FabZ, the 3-hydroxyacyl-[acyl-carrier-protein] dehydratase, is an enzyme of bacterial fatty acid synthesis. The site considered here is a largely nonpolar surface of β-strands, bordered by a helix, loops and a few charged side chains.

The target's sequence is: MATPLMTFEEVRGLLKQRFPMLMVDTVLELVPGQRILAVKNVTGSEIQFLGHFPERAVMPGTLIVEAFGQAASILFSRTRDLPMRPGEFLMLGVIHDMRFLVPVVPGDRLDIEVKILKLAGDVALVDGTVTVDETIVARGRLGFARAELDAKPTEPARNA

The starting design is a 63-residue minibinder: DYYMPFLDFPEKGDPDDPGLSEDDRIIKITVKIVAFVEELGRMPTDEEVLEKFPNNLKPANLH

Here is the predicted structure of the unmutated complex.
Amino acid sequence: MATPLMTFEEVRGLLKQRFPMLMVDTVLELVPGQRILAVKNVTGSEIQFLGHFPERAVMPGTLIVEAFGQAASILFSRTRDLPMRPGEFLMLGVIHDMRFLVPVVPGDRLDIEVKILKLAGDVALVDGTVTVDETIVARGRLGFARAELDAKPTEPARNA
Amino acid sequence: DYYMPFLDFPEKGDPDDPGLSEDDRIIKITVKIVAFVEELGRMPTDEEVLEKFPNNLKPANLH
């Protein structure tokens, strides 16, 4: 009997995204500092298919990249050399050599693999691959980093 | 929260470091974007990032 390494409730507990941006359903494998294998089940009831496209549902490439970011965030939360501190957020720096090789449609199970290729301080270079069954449907190289987002830069008034 | 610009670098080499591998260029540019975001103290727009690094970045082609 196959049980995921992380259930949906555990995934939801780690990620800040919520419906309709929460993509990752479960995690099958996680090797800290190295790789994660996550799952997204693509269904016909997802809000992006209202607009992309009304006559033919196709998963947007931007949401596949969002799924890479979510899988990476989970991996980094479990990596000692890149721990997520309170108030920090994972950000995507650049996307390079991204390929969308096969359209993703409702009914597809996405196996989302993120591998850390190199760590440089708060920055990680990763290789991302999405597979449906045995077919690679998307892949690319991504630079991720931790950043601290200041919601409002407000300086107290000071009279000299 | 999560900042996700859809940015890439031009196919020409890094103008400041022409021998840099593509993998190391990804790291270098990501470091620069992080520094900009932290200096700004808020989430930048893609346009703000492109204006900050006009010779190093372009919109990513997501097909």
């Amino acid at each position: 009997m196959a049980t995921p390494l992380m259930t949906f409730e555990e995934v939801r507990g780690l990620l800040k995204q919520r419906f309709p941006m929460l993509m990752v359903d479960t995690v099958l494998e996680l090797v800290p500092g190295q790789r994660i294998l996550a799952v997204k089940n693509v269904t016909g009831s997802e809000i992006q298919f209202l607009g992309h496209f009304p006559e033919r549902a196709v998963m947007p490439g931007t949401l596949i990249v969002e799924a890479f970011g979510q899988a990476a965030s989970i991996l980094f939360s479990r990596t000692r050399d890149l721990p997520m501190r309170p108030g920090e957020f994972l950000m995507l720096g650049v996307i390079h050599d991204m390929r969308f090789l096969v359209p993703v449609v409702p009914g597809d199970r996405l196996d989302i693999e993120v591998k850390i290729l190199k760590l440089a301080g708060d920055v990680a270079l990763v290789d991302g691959t999405v597979t449906v069954d045995e077919t690679i449907v998307a892949r690319g190289r991504l630079g991720f980093a931790r950043a601290e987002l200041d919601a409002k830069p407000t300086e107290p008034a000071r009279n000299a | 929260d999560y900042y996700m610009p859809f940015l890439d670098f031009p196919e020409k080499g890094d103008p400041d470091d022409p021998g840099l591998s593509e993998d190391d260029r990804i790291i270098k540019i990501t470091v620069k974007i992080v520094a900009f975001v932290e200096e700004l103290g808020r989430m930048p727009t893609d346009e703000e990032v492109l204006e900050k690094f006009p010779n190093n970045l372009k919109p990513a082609n997501l097909h």

This binder meets FabZ mainly through its N-terminal strand, the loop that follows, and a helix. Each variant is made from the running best, initially the starting design, and compared with it, and all mutations are in the binder. The structures are modeled and the effects on binding are estimated from them, with no experimental test.

With F6Y, predicted binding is about the same. Tyr6, in the binder's loop, lies against target Thr62, Val65 and Ile95 just as the phenylalanine does, although binder Leu62 loses contact with target Thr62. The added hydroxyl finds no evident partner, and Phe6 stays.

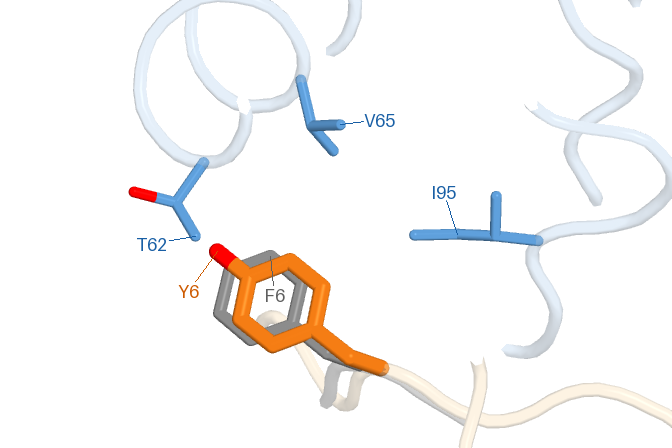
F6Y is shown beside target Thr62, Val65 and Ile95, with the old side chain gray, the new one orange and target residues blue. The close-ups each come from a single predicted structure, whose polar contacts are dashed; the text goes by what most predictions agree on, which may be fewer bonds.

The helix mutations E22L and I27Y together give a poorer predicted binder. In the running best, Glu22 hydrogen-bonds to target His96, and Ile27 rests on target Lys118, Val123 and Leu125. Leucine cannot make that hydrogen bond, and tyrosine may be too bulky for its place, but the variant cannot be positioned reliably on FabZ, so both explanations are conjecture.

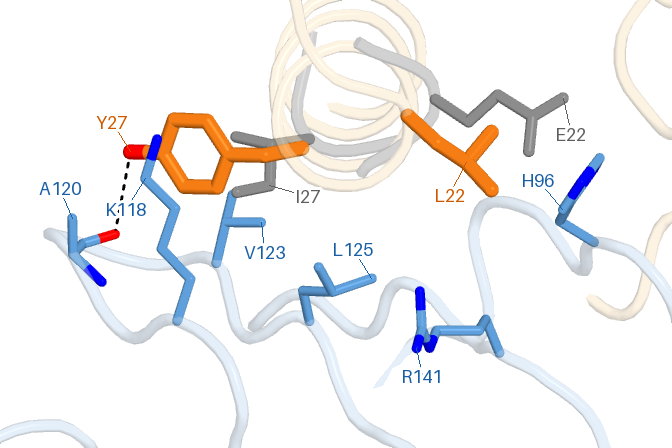
E22L and I27Y appear with target His96, Lys118, Val123 and Leu125.

D1H, at the tip of the binder's strand, leaves predicted binding essentially unchanged. Asp1 only grazes target Lys16 and Phe89, and His1 has no lasting partner, so there seems little to gain or lose in the exchange. The starting design remains the running best.

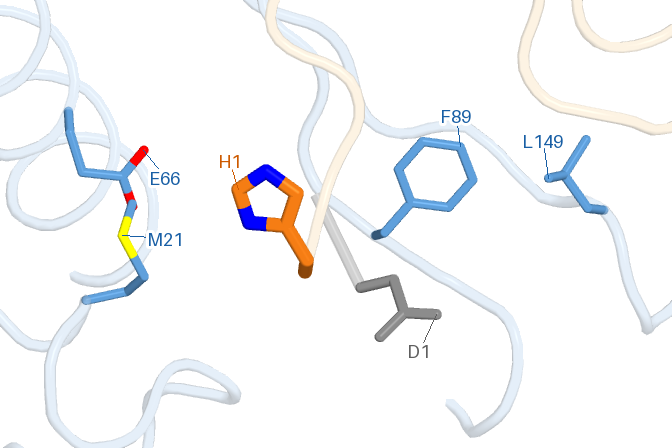
D1H is shown near target Met21, Glu66, Phe89 and Leu149.

The variant carrying M4K and T30Q is predicted to bind far more weakly. Beforehand, Met4 of the binder's strand touches target Val65, Glu66 and Leu92, while Thr30 of its helix meets target Val123. A charge at the first position or a longer polar chain at the second could disturb this mostly nonpolar packing. No dependable bound structure emerges, however, and the two effects cannot be separated.

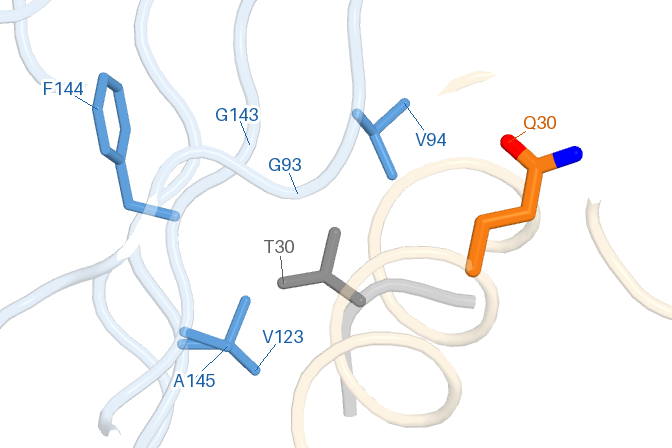
T30Q is drawn with target Gly93, Val94, Val123 and Gly143 to Ala145.

F9L yields a better predicted binder and becomes the running best. From the binder's loop, Phe9 contacts only target His96, whereas Leu9 reaches both His96 and Val94. The smaller, branched side chain probably fits this part of the target's strand better than a flat ring. Elsewhere, binder Val34 gains contact with target Ala147, and binder Phe6 parts from target Val65.

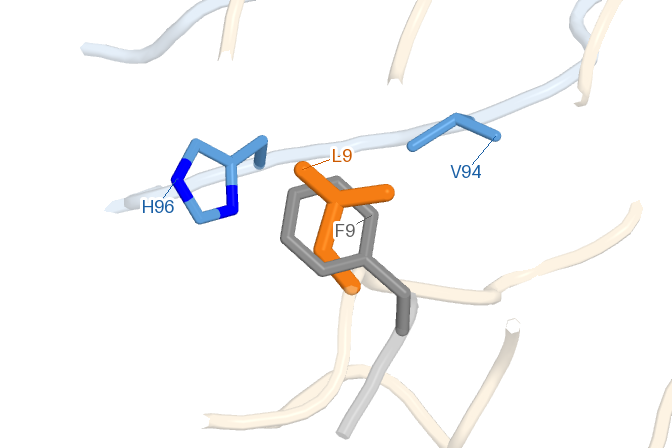
F9L is shown against target Val94 and His96.

D1S is computed to be roughly neutral. Asp1 has no persistent contact in the running best, and serine merely brushes target Gln17, Glu66 and Leu90. The negative charge at this end of the binder seems dispensable, but the variant is not carried forward.

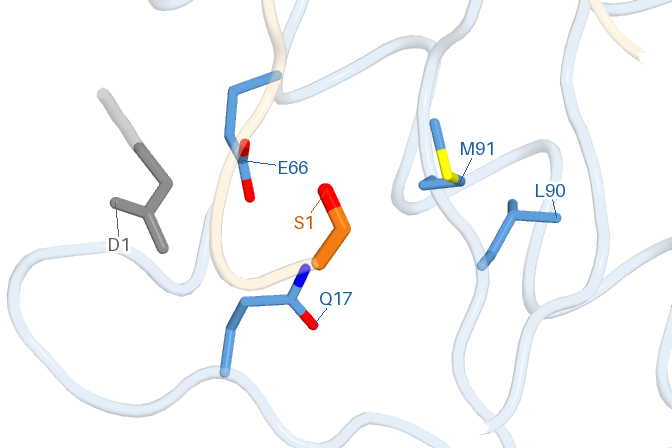
D1S appears near target Gln17, Glu66, Leu90 and Met91, with the old binder laid onto the new pose.

With L9Y, the design is predicted to bind worse. Leu9 sits against target Val94 and His96, but tyrosine only skims these residues and Ile95. Binder Val34 also loses target Ala147, and binder Glu38 loses a hydrogen bond to the backbone of target Glu148. As with phenylalanine, a ring at position 9 appears to fit less well than leucine, which is retained.

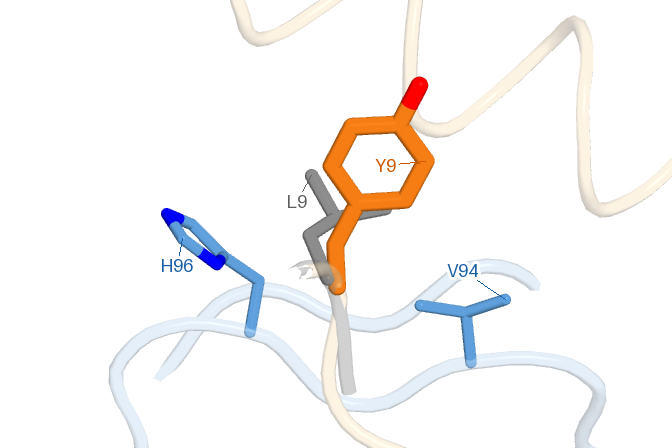
L9Y is drawn beside target Val94 and His96.

The F6Q variant is predicted to bind about as well as the running best. Phe6 rests on target Thr62 and Ile95, which glutamine scarcely reaches. Since both tyrosine and glutamine are tolerated, this loop side chain probably contributes little despite its nonpolar neighbors. The running best keeps Phe6.

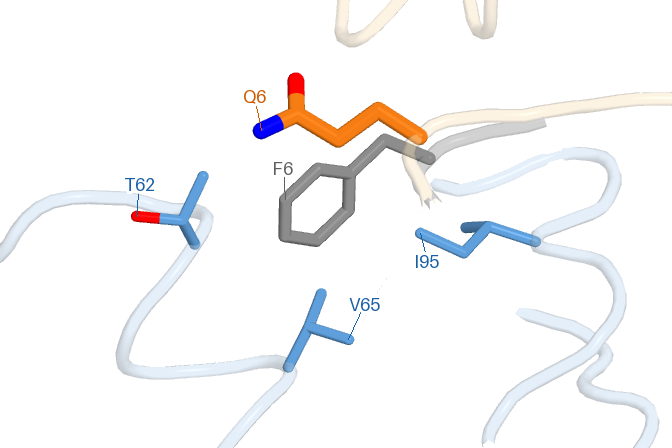
F6Q is shown with target Thr62, Val65 and Ile95.

Combining G41W with L62I makes the design less likely to bind, by the model. Both positions are in binder loops. Trp41 reaches target Ala151 and Lys152, where glycine only grazes Leu149. Leu62, however, spans target Ile95, Met98 and Phe100, and isoleucine keeps Phe100 alone, perhaps because it branches closer to the backbone. The contacts with target Ala147 and Glu148 disappear again. Either mutation could be responsible, and neither is kept.

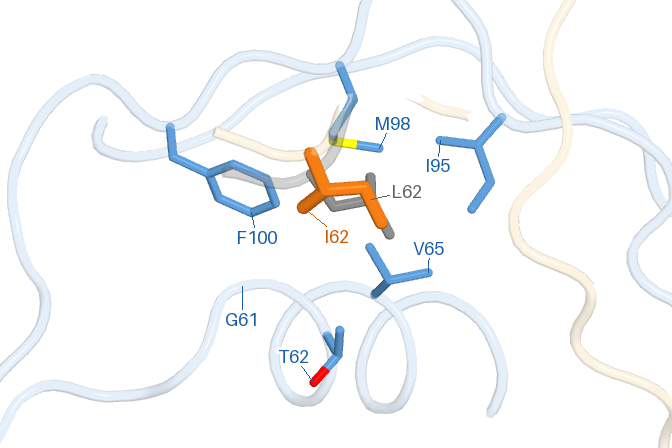
L62I is shown among target Thr62, Val65, Ile95, Met98 and Phe100.

The pair L9H and I26V is computed to be unfavorable. On the binder's helix, Val26 preserves the isoleucine's contacts with target Val94, His96 and Leu125, but His9 holds neither of the leucine's. The loop appears to shift: binder Phe6 and Asp8 gain backbone hydrogen bonds to target Ile95, while Phe6 and Met4 lose packing. The polar ring at position 9 is a plausible cause, though I26V may contribute.

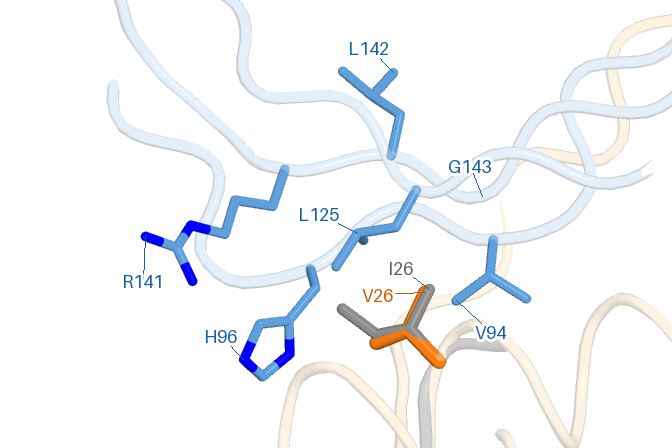
I26V appears with target Val94, His96, Leu125 and Arg141.

With D1S and P5F together, the design is predicted to bind far more tightly, and both are carried forward. Pro5, in the binder's strand, leans on target Leu92. Phe5 instead forms a backbone hydrogen bond with Leu92 and covers target Met91 and Gly93. Proline lacks the amide hydrogen used in strand pairing, so replacing it plausibly improves the pairing, while the target's glycine leaves room for a ring. Binder Tyr3 also gains target Phe89, and binder Ile33 gains target Met91. Ser1 makes only glancing contacts, and D1S alone is neutral in the same background, which points to P5F as the main contributor.

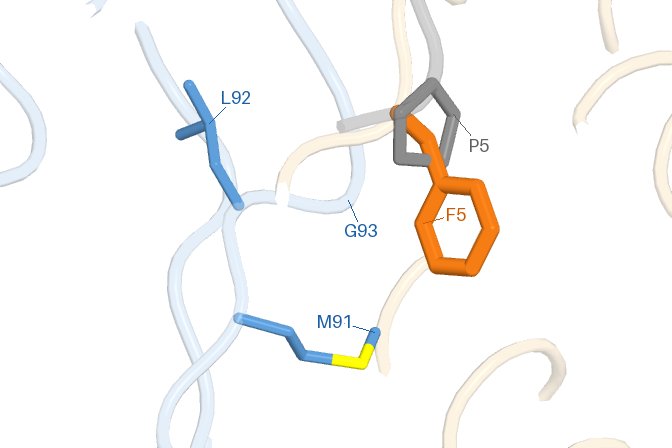
P5F is drawn along target Met91, Leu92 and Gly93.

Introducing V31M and L57N produces a far poorer predicted binder. On the helix, Met31 keeps the valine's contact with target Val123 and adds Ala120. In a binder loop, Asn57 gives up the leucine's faint contact with target Val94. These local changes hardly explain so large an effect. Farther away, binder Phe5 loses its packing against target Met91 and Gly93, while binder Tyr2 gains hydrogen bonds to target Glu66. The longer methionine may alter how the binder sits, or the asparagine may unsettle its fold, and neither is retained.

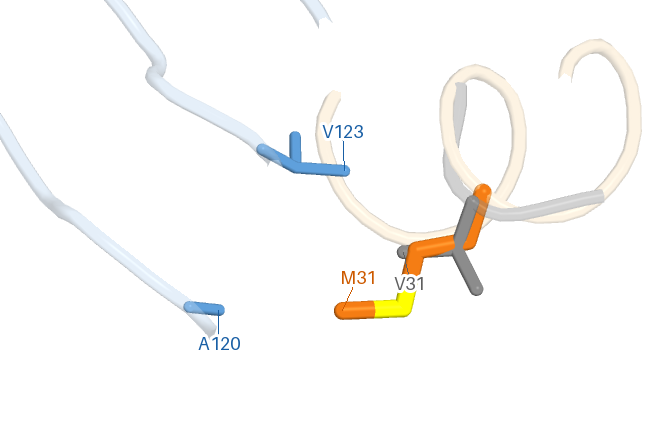
V31M appears next to target Ala120 and Val123.

D8R combined with E39S is predicted to bind far worse. Asp8, in the loop after the binder's strand, lies against target Ile95 and His96 and hydrogen-bonds to the histidine. Arginine, longer and opposite in charge, loses that bond and just skims Ile95. Helix position 39 has no regular partner on the target as either glutamate or serine. D8R is therefore the likelier cause, although an indirect effect of E39S cannot be excluded.

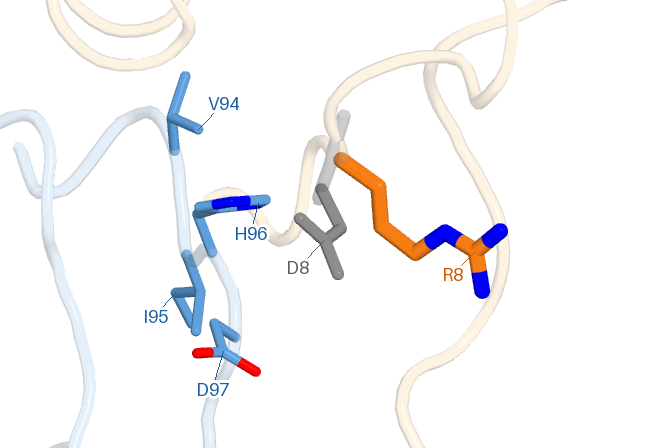
D8R is shown with target Val94, Ile95, His96 and Asp97.

G41S makes little difference to predicted binding. Glycine and serine both come only fleetingly close to target Leu149, and binder Thr30 loses contact with target Gly143 at no clear cost. This loop position seems to lie at the margin of the interface, with room for a small side chain. Gly41 remains in the running best.

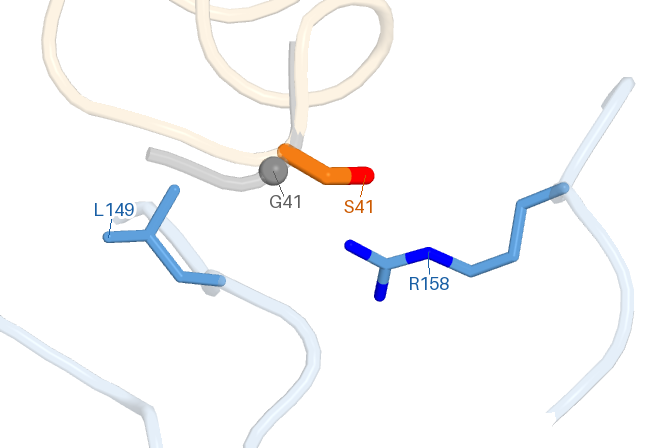
G41S is drawn near target Leu149 and Arg158.

Together, V31A and V34A are computed to be favorable, and this variant becomes the running best. Both shorten side chains on the binder's helix. Ala31 retains only a trace of the valine's contact with target Val123, and Ala34 keeps target Met91 but loses Ala147. Their neighbors gain, however: binder Ile27 meets target Val123, and binder Thr30 reaches target Phe144 and Ala145. Smaller side chains may let the helix settle closer to the sheet, which would also fit the poor result of the variant with Met31. Alanine also favors a helical backbone more than valine does. The share of each mutation is unknown.

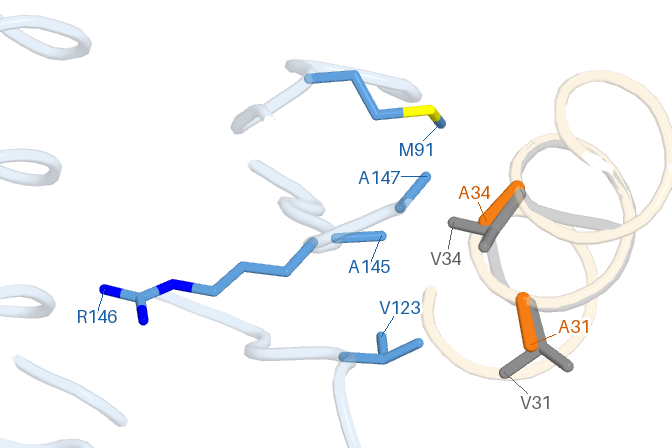
V31A and V34A are shown facing target Met91, Val123, Ala145 and Ala147.

With D8E and I33V, the design is less likely to bind, by the model. Glu8 keeps the aspartate's charge but loses its hydrogen bond to target His96 and only brushes Val94 and Ile95, which suggests that length matters at this loop position. On the helix, Ile33 reaches target Met91 and Gly93, whereas the shorter valine holds neither. Binder Tyr2 also loses target Glu66 and Leu90. Each mutation removes contacts, so the loss cannot be assigned to just one.

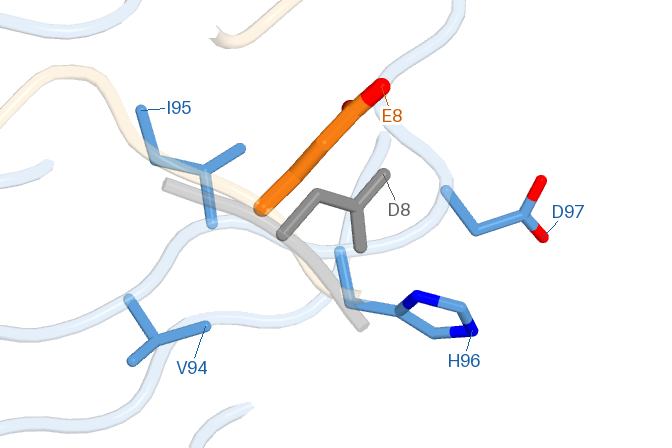
D8E appears beside target Val94, Ile95, His96 and Asp97.

L62M is predicted to bind about as tightly as the running best. Near the binder's C-terminus, methionine keeps the leucine's contacts with target Thr62, Val65, Ile95 and Phe100 but misses Met98, and binder Val37 loses target Phe89. A flexible nonpolar chain seems able to cover much the same patch, with no clear advantage, and Leu62 stays.

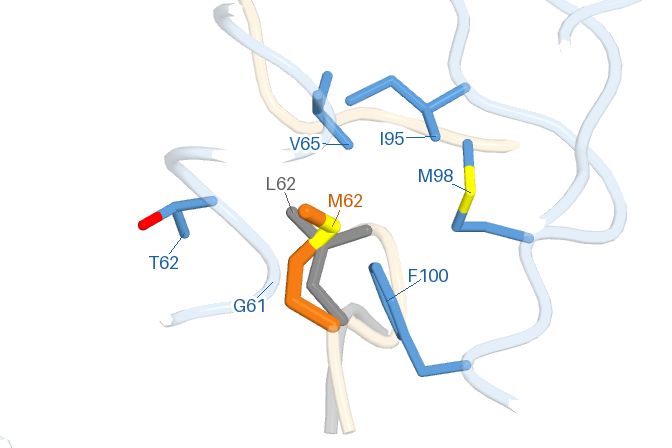
L62M is drawn among target Thr62, Val65, Ile95, Met98 and Phe100.

The best design of the series carries D1S, P5F, F9L, V31A and V34A. It is predicted to bind far better than the starting design, and its interface is modeled with confidence.

Its sequence is: SYYMFFLDLPEKGDPDDPGLSEDDRIIKITAKIAAFVEELGRMPTDEEVLEKFPNNLKPANLH

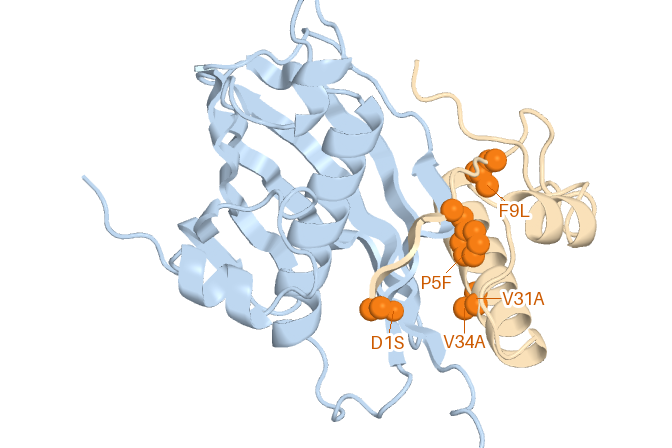
The final complex shows FabZ in pale blue and the binder in pale orange, with side chains that differ from the starting design as orange spheres.

The predictions favor a binder that pairs its backbone with the FabZ strand at Leu90, Leu92 and Ile95 and covers the nonpolar surface on either side. Binder Tyr2 and Met4 bridge that strand and the target helix around Glu66. At position 5, phenylalanine appears much preferable to proline, offering both a backbone amide and a ring to lie over target Met91 and Gly93. Around target His96, the favored arrangement is a short aspartate at position 8 and a glutamate at 22 for hydrogen bonding, with leucine at 9.

Along the binder's helix, the preferred design places Ile26, Ile27, Thr30 and Ile33 against the target's sheet, with small alanines at 31 and 34. Binder Asp23 and Asp24 form salt bridges with target Arg141 and Lys118, respectively, and leucine or methionine at 62 covers the patch around target Ile95 and Phe100. Positions 1 and 6 tolerate the substitutions tried, as 41 does serine. The clearest thing to avoid is an aromatic ring at position 9. With less certainty, because the mutations come in pairs, the predictions also discourage a charge at 4, a longer side chain at 8, loss of the hydrogen bond at 22, added bulk at 27, 30 or 31, a shorter side chain at 33, and isoleucine at 62.